# Study Guide: A Nanobody Against a Cyanobacterial Histidine Kinase

The target is a histidine kinase from Oscillatoriales.

Target sequence: MALILIVDDALISRTVIRKILKANAHQTVEATNGTEALEMIHLHQPDCILLDLLIPDPNGLEILKILQKQKSTIPVIVITADTQETARQKCLNFGAKAILYKPPKPEKLTTLIDQNILEKKETIL

Starting nanobody sequence: QVQLVESGGGLVQAGGSLRLSCAASGSISGIGSAGWYRQAPGKQRELVAAILSSGRIIYADSVKGRFTLSRDNAKNTVYLQMNSLKPEDTAVYYCNVYVSDDYWGQGTQVTVSS

In silico complex, binder last:
Amino acid sequence: MALILIVDDALISRTVIRKILKANAHQTVEATNGTEALEMIHLHQPDCILLDLLIPDPNGLEILKILQKQKSTIPVIVITADTQETARQKCLNFGAKAILYKPPKPEKLTTLIDQNILEKKETIL
Amino acid sequence: QVQLVESGGGLVQAGGSLRLSCAASGSISGIGSAGWYRQAPGKQRELVAAILSSGRIIYADSVKGRFTLSRDNAKNTVYLQMNSLKPEDTAVYYCNVYVSDDYWGQGTQVTVSS
């Protein structure tokens, strides 16, 4: 069980992801824009962030840059409809742990979340 | 530089009420999130309640319906009204303000006796 922040401005996308995570015994909090995302990250210190790139400012890439500058250790998995390779490379350069394209397959999403949370716990040990 | 002054803690009987205040001093340009965290001995610090820059208010499930967060922007002060207090609410309560950087109060003890 972990706390997952979902950052996406589309209600349908957040609802799909929330249902997947709830079915896998994760708790969720949600943000609909970049400012709210940064505040929710601060408030909740989630175990993992699911981040859409195309959100109101600061956008998803700007959030990745901010978190990297702040030396955040929270794993970020990008979930986006943007399939451009340049966007993918920027996400990885700014520290995203993985990129999934919409619509995310439930088993792949949950596997990535669990793996990245487990890897963080093993580093602490 | 911002300093946070917390007040309103103390000892209260179960079922009683306390009101915590957190006044920000210094130059805050006003927009950010603010709220309260608490830490009981031997436990991790947890969010109690926060108000986002948008005005959205978030409560921990354990305090919903009992605690009310409010903000007075003219006084740069955040209040936590704590009603129907339980011994499980015993903790040091910390004020937090987030405006690009974190600012924390020194903590105020709240003790709820049965």
């Amino acid at each position: 069980m972990a706390l997952i922040l979902i950052v996406d401005d589309a209600l349908i996308s957040r609802t799909v992801i929330r249902k997947i995570l709830k079915a896998n015994a994760h708790q969720t909090v949600e943000a609909t824009n970049g400012t709210e995302a940064l505040e929710m990250i601060h408030l909740h210190q989630p175990d993992c962030i699911l981040l859409d790139l195309l959100i109101p400012d600061p956008n998803g890439l700007e959030i990745l840059k901010i978190l990297q500058k702040q030396k955040s250790t929270i794993p970020v998995i990008v979930i986006t409809a943007d399939t451009q390779e340049t966007a993918r490379q920027k996400c990885l350069n700014f520290g995203a742990k993985a990129i999934l394209y919409k619509p995310p397959k439930p088993e792949k999403l949950t596997t990535l979340i669990d793996q990245n949370i487990l890897e963080k716990k093993e580093t602490i040990l | 530089q911002v300093q946070l002054v917390e007040s309103g803690g103390g000892l209260v009987q179960a079922g009683g009420s306390l009101r915590l205040s957190c006044a920000a001093s210094g130059s805050i340009s006003g927009i950010g999130s603010a709220g309260w965290y608490r830490q009981a001995p031997g436990k991790q610090r947890e969010l109690v309640a926060a108000i986002l820059s948008s005005g959205r208010i978030i409560y921990a499930d354990s305090v919903k319906g009992r605690f009310t967060l409010s903000r007075d922007n003219a006084k740069n002060t955040v209040y936590l009204q704590m009603n129907s207090l339980k011994p499980e609410d015993t903790a040091v309560y910390y004020c937090n303000v987030y405006v690009s950087d974190d600012y924390w109060g020194q903590g105020t003890q709240v003790t709820v006796s049965s």

Every structure, contact and verdict on binding below is computed from predicted models; nothing has been measured at the bench.

## Variant 1: L52F and V99T

Q: In the starting design, L52 in CDR2 lies against target residues E36, E39 and L43, while V99 in CDR3 has no steady target contact. Is the variant with substitutions L52F and V99T expected to keep, gain or lose binding?

A: It is predicted to lose binding, so the starting design remains the best design so far. The model finds no dependable placement for the variant, so there are no new contacts to read. Phenylalanine is bulkier than leucine and may fit poorly here, though V99T changes at the same time.

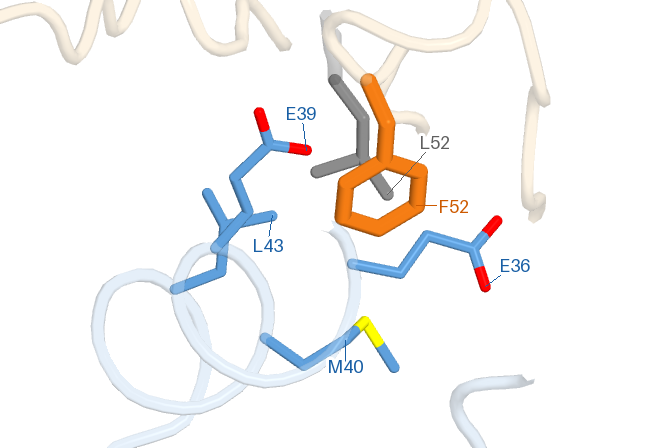
Close-up of L52F near target residues E36, E39, M40 and L43, with the old side chain gray, the new one orange and the target's residues blue. These views use one predicted model apiece and draw its polar contacts as dashes; the discussion ignores those that don't recur across predictions.

## Variant 2: I58D and N96L

Q: I58 in CDR2 rests on target M40, and N96 in CDR3 hydrogen-bonds to target H42. With I58D and N96L introduced together, is the variant predicted to bind more tightly than the best design so far?

A: Yes, tighter binding is predicted, and both substitutions are carried forward. D58 now hydrogen-bonds to target H44 and lies against it, while L96 makes only slight contact with L43. The binder's L47 shifts from L43 to H44, and L52 and Y98 each give up a contact. A plausible reason is that a polar, acidic side chain suits a histidine neighbor better than isoleucine does, but the pair was not separated.

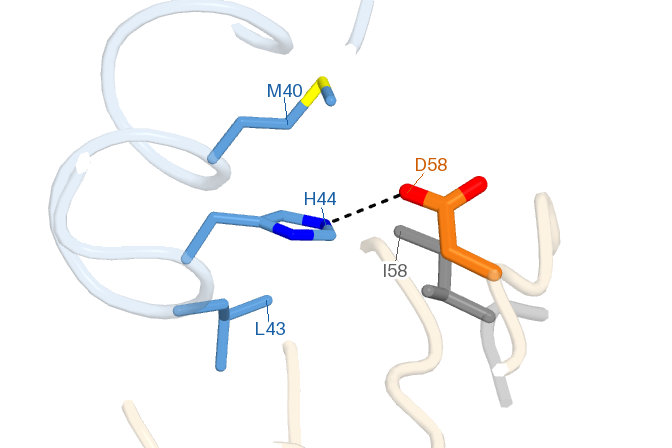
Close-up of I58D near target residues M40, L43 and H44.

## Variant 3: I51Y and L96I

Q: I51 in CDR2 and L96 in CDR3 both touch target L43 only lightly. Can I51Y and L96I be regarded as beneficial for engagement of the target?

A: No, the pair is predicted to be detrimental, and the best design so far stands. Y51 still only grazes L43, and I96 lightly meets H42 and L43. The binder's Y37 gains contact with L43, and Y98 with E39. The contacts, if anything, look fuller, so they do not explain the poorer result.

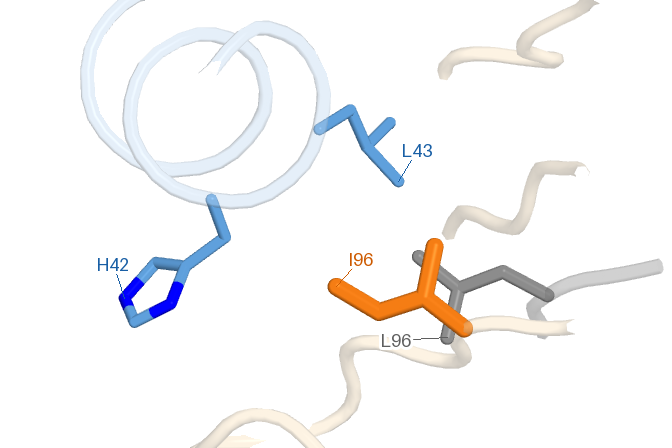
Close-up of L96I near target residues H42 and L43.

## Variant 4: G32L and D58V

Q: G32 in CDR1 has no steady target contact, whereas D58 hydrogen-bonds to target H44 and lies against it. What happens to predicted affinity when G32L and D58V are introduced?

A: Predicted affinity falls sharply, and neither substitution is kept. The modelled complex is too uncertain to supply new contacts. Valine cannot replace the side-chain hydrogen bond of D58, which may contribute to the loss, but G32L could also be responsible.

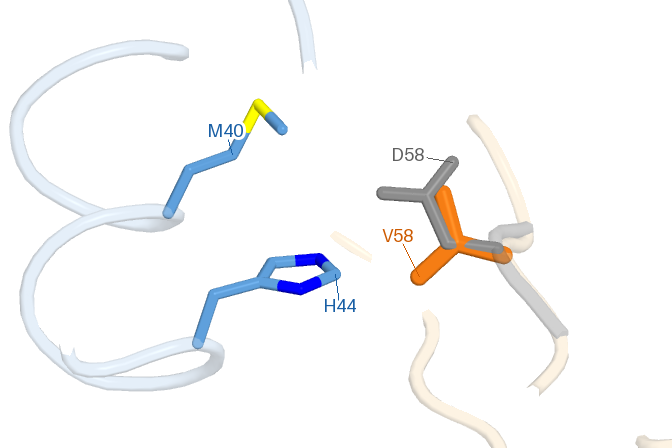
Close-up of D58V, laid onto the earlier design's pose, near target residues M40 and H44.

## Variant 5: S33H and Y98R

Q: S33 in CDR1 lies against target E39, and Y98 in CDR3 against target H42. Is the variant with S33H and Y98R predicted to be a stronger binder?

A: No, it is predicted to bind about as well, so the best design so far is unchanged. H33 reaches E39, H42 and L43 and hydrogen-bonds to H42, while R98 touches H42 only faintly. L47 regains L43, but D58 no longer lies against H44. Gains from the larger, polar H33 may be offset by the contacts lost elsewhere.

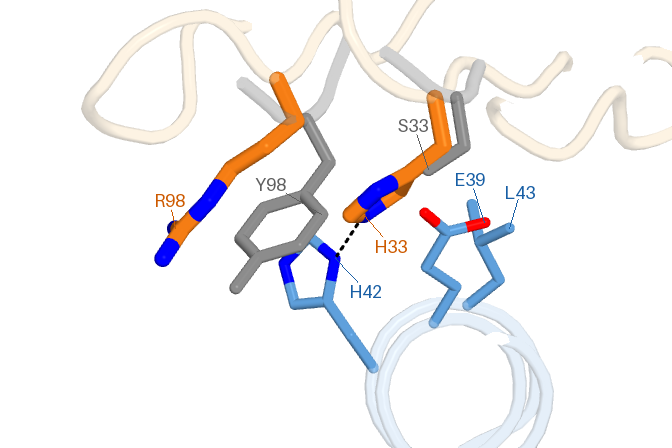
Close-up of S33H and Y98R near target residues E39, H42 and L43.

## Variant 6: S53P and D58S

Q: S53 in CDR2 hydrogen-bonds to target E39 through both its backbone and its side chain, and D58 bonds to H44. Is the variant with S53P and D58S likely to keep, gain or lose binding?

A: It is likely to lose binding, by a large predicted margin, and is not adopted. The model cannot place it reliably. Proline has neither a backbone N–H nor a side-chain hydroxyl to offer, so the S53 bonds are probably hard to replace. D58S adds a second possible cause.

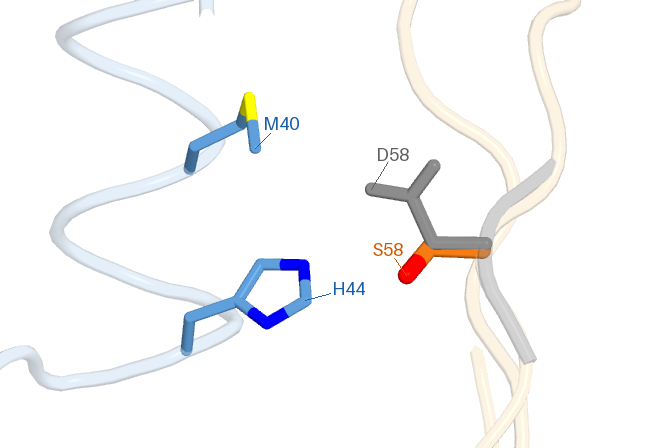
Close-up of D58S, laid onto the earlier design's pose, near target residues M40 and H44.

## Variant 7: L52K and S53H

Q: L52 lies against target E36, E39 and M40, and its neighbor S53 makes the two hydrogen bonds to E39. With L52K and S53H in place, does the model expect tighter binding than the best design so far?

A: No; binding is predicted to be much weaker, and the best design so far stays. No trustworthy new contacts emerge. Lysine might seem suited to the nearby glutamates, yet it gives up leucine's nonpolar surface, which may matter more. S53H could equally be to blame.

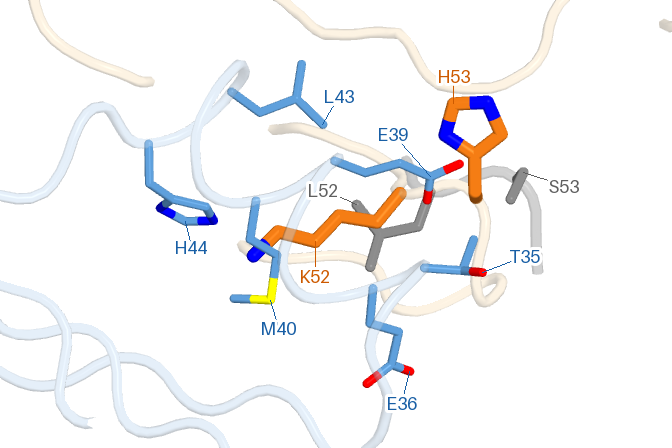
Close-up of L52K and S53H, laid onto the earlier design's pose, near target residues T35, E36, E39, M40, L43 and H44.

## Variant 8: R56Y and Y98E

Q: R56 in CDR2 forms a salt bridge with target E36, hydrogen-bonds through its side chain to the backbone of E30, and lies against M40. Y98 lies against H42. Can R56Y and Y98E be regarded as beneficial?

A: No, the pair is predicted to be strongly detrimental and is set aside. The model gives no reliable arrangement. Tyrosine lacks arginine's positive charge and so cannot keep the salt bridge, a likely part of the loss, although Y98E is present too.

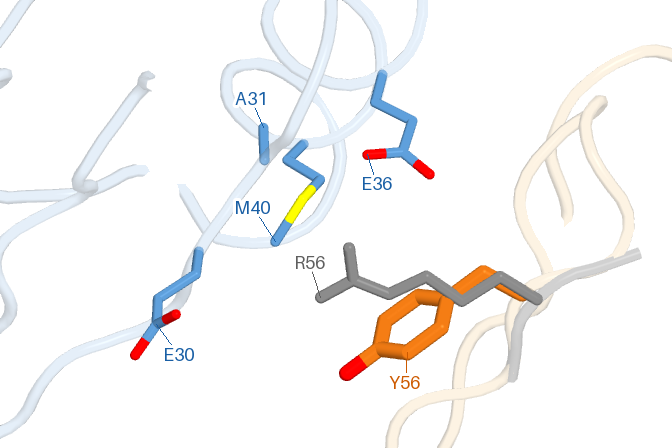
Close-up of R56Y, laid onto the earlier design's pose, near target residues E30, A31, E36 and M40.

## Variant 9: A34Y and D58L

Q: A34 in CDR1 makes slight contact with target L43, and D58 bonds to H44. What happens to predicted affinity when A34Y and D58L are introduced?

A: Predicted affinity drops heavily, leaving the best design so far in place. The new side chains cannot be located with confidence. Leucine offers H44 no hydrogen bond, but tyrosine is also far larger than alanine, and the result cannot be assigned to either.

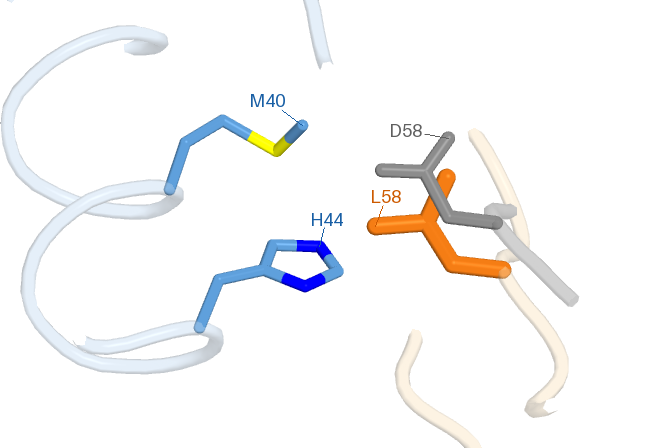
Close-up of D58L near target residues M40 and H44.

## Variant 10: A50G and S53V

Q: A50 in CDR2 lies against target L43, and S53 holds E39 with its backbone and side-chain hydrogen bonds. Is the variant with A50G and S53V predicted to be a stronger binder?

A: No, it is predicted to be a weaker binder, and neither substitution is kept. G50 only skims L43. V53 keeps the backbone bond to E39 and lies against that residue, but the side-chain bond is gone, as expected for a nonpolar side chain. Either change may contribute.

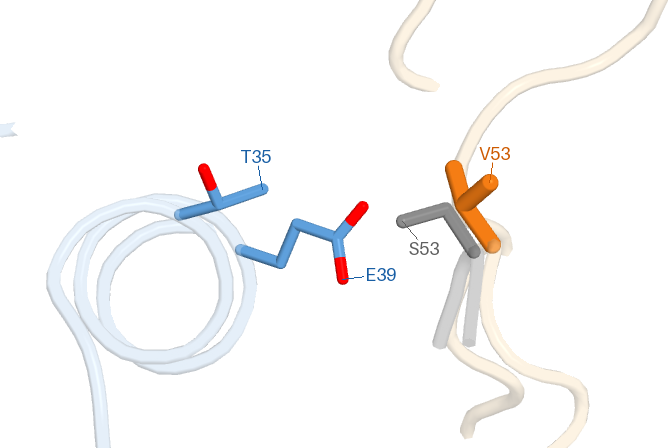
Close-up of S53V near target residues T35 and E39.

## Variant 11: L96E and Y98R

Q: L96 slightly touches target L43, and Y98 lies against H42. Would the variant with L96E and Y98R be expected to keep, gain or lose binding?

A: It is expected to lose binding, so the best design so far holds. Yet E96 and R98 both hydrogen-bond to H42 and lie against it. These added contacts do not explain the result, a reminder that more hydrogen bonds need not mean stronger predicted binding.

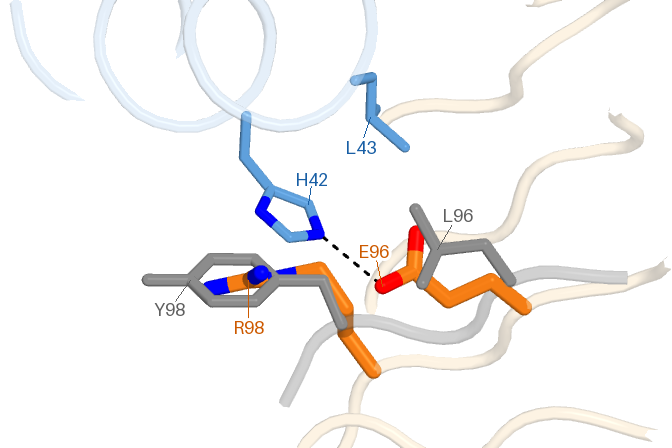
Close-up of L96E and Y98R near target residues H42 and L43.

## Variant 12: A50L and R56W

Q: A50 lies against target L43, while R56 engages E30, E36 and M40. With A50L and R56W, is binding predicted to be tighter than in the best design so far?

A: No; it is predicted to be far weaker, and both substitutions are dropped. No dependable pose results. Tryptophan, though large and aromatic, lacks the positive charge that pairs with E36, which may be costly; A50L remains a possible cause.

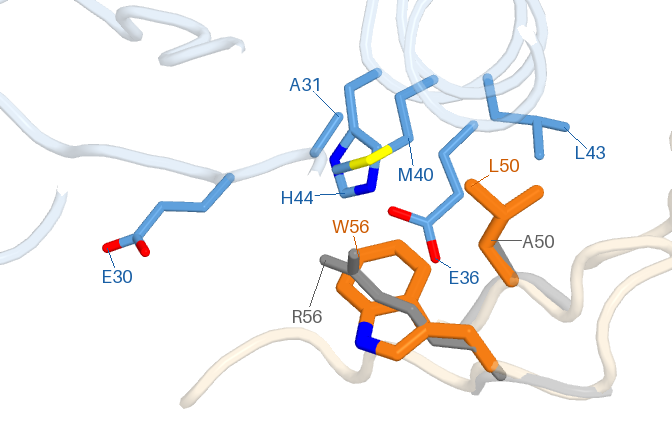
Close-up of R56W and A50L, laid onto the earlier design's pose, near target residues E30, A31, E36, M40, L43 and H44.

## Variant 13: A50L and S54T

Q: A50 again lies against target L43, and S54 in CDR2 makes slight contact with E36. Can A50L and S54T be regarded as beneficial for engagement of the target?

A: No, they are predicted to be severely detrimental, and the best design so far persists. The variant's placement is too uncertain to interpret in detail. Leucine's extra bulk may not fit where alanine does, while S54T is a smaller change but not ruled out.

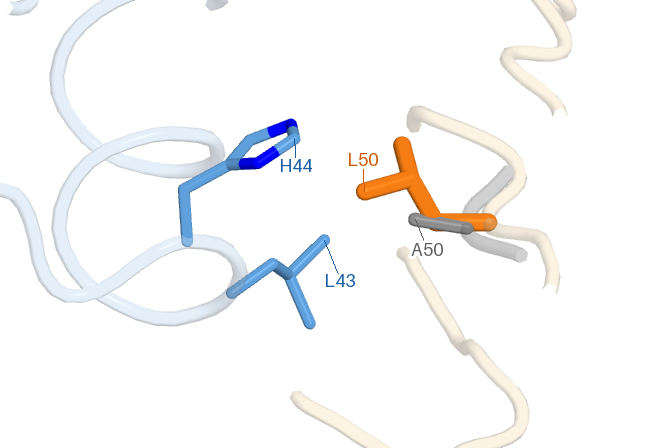
Close-up of A50L near target residues L43 and H44.

## Variant 14: S33A and D102S

Q: S33 lies against target E39, and D102 in CDR3 lightly touches H42. What happens to predicted affinity when S33A and D102S are introduced?

A: Predicted affinity rises, and both substitutions join the best design so far. A33 still lies against E39, and S102 hydrogen-bonds to H42. Y98 regains E39, while L52 loses it. The new polar contact at H42 may help, but the shares of the two substitutions are unknown.

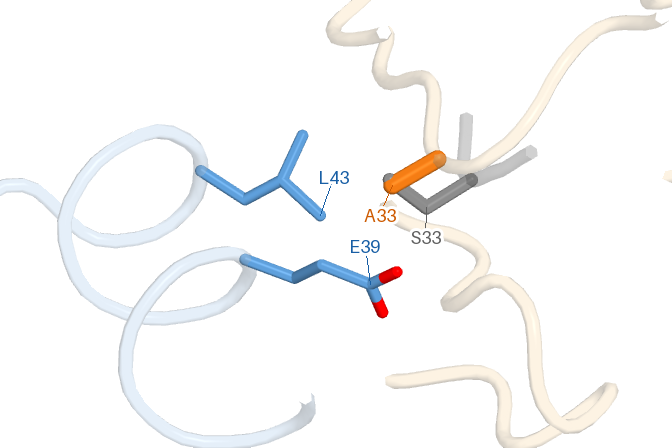
Close-up of S33A near target residues E39 and L43.

## Variant 15: V99G and D101G

Q: V99 and D101, both in CDR3, have no steady contact with the target. Is the variant with V99G and D101G predicted to be a stronger binder?

A: No, it is predicted to bind about as well, and the best design so far is retained. Neither glycine gains a steady target contact. The simplest inference is that side chains away from the target contribute little directly.

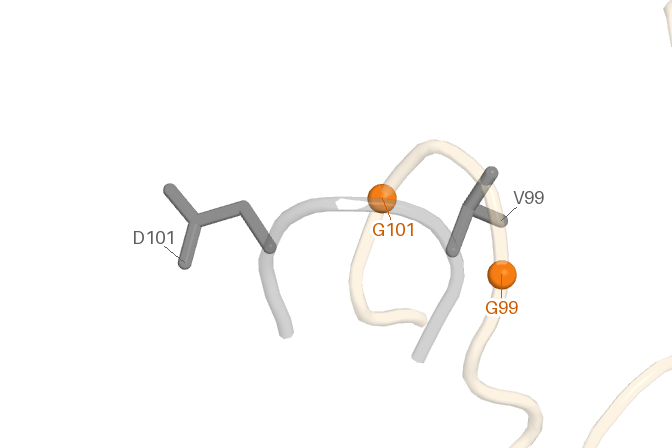
Close-up of V99G and D101G, with no target residue close enough to be drawn.

## Variant 16: A33W and Y98N

Q: A33 lies against target E39, and Y98 against E39 and H42. Is the variant with A33W and Y98N expected to keep, gain or lose binding?

A: It is expected to gain binding, and both substitutions are carried forward. W33 spreads across E39, H42 and L43, and L47 regains L43. N98 has no steady target contact, and D58 loses its contacts with H44. Tryptophan's broad aromatic surface probably compensates for what Y98 gives up.

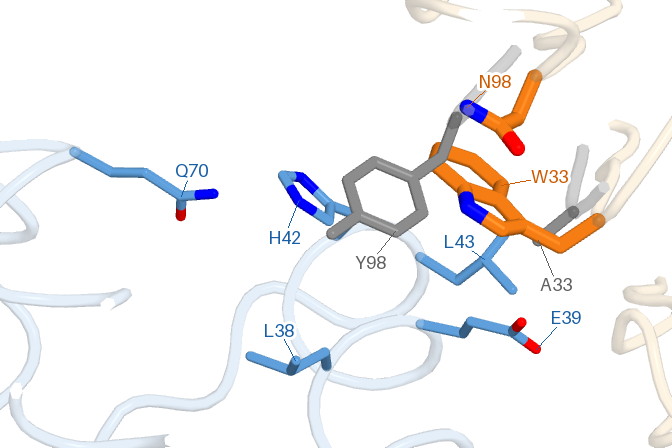
Close-up of A33W and Y98N near target residues L38, E39, H42, L43 and Q70.

## The final design

This last variant is the overall best, predicted to bind far better than the starting design. It carries S33W, I58D, N96L, Y98N and D102S.

Final nanobody sequence: QVQLVESGGGLVQAGGSLRLSCAASGSISGIGWAGWYRQAPGKQRELVAAILSSGRIDYADSVKGRFTLSRDNAKNTVYLQMNSLKPEDTAVYYCLVNVSDSYWGQGTQVTVSS

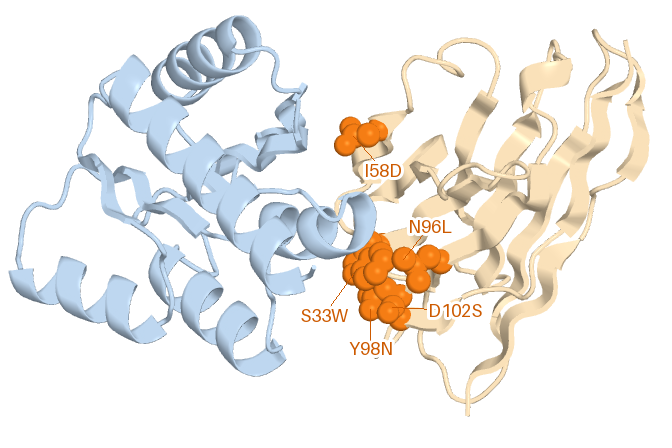
The whole final complex, with the target pale blue, the binder pale orange, and the side chains that differ from the start shown as orange spheres.

## What this target wants from a binder

Q: Which binder positions carry the interface, and what does each need?

A: The predictions favor a mixed surface. Position 33 does well with a broad aromatic side chain over E39, H42 and L43; tryptophan appears in the best design, though it arrived with Y98N. L47 and L52 supply nonpolar contact, and both replacements tried at 52, phenylalanine and lysine, came in losing pairs. Position 50 seems to want alanine: glycine and leucine both appeared in weaker variants.

S53 is best left as serine, bonding to E39 through backbone and side chain; proline, histidine and valine all accompanied losses. R56 should keep its positive charge for E36, since tyrosine and tryptophan both coincided with large losses.

Q: Where is the advice less certain?

A: Aspartate is favored at 58 over isoleucine, valine, serine and leucine, always in paired tests. Its contacts with H44 vanish in the final model, so they cannot be its whole value. Position 98 looks adaptable, and 99 and 101 accept glycine together. The predictions advise against disturbing 50, 52, 53 or 56, and against judging a substitution at 96 or 98 by its hydrogen bonds alone.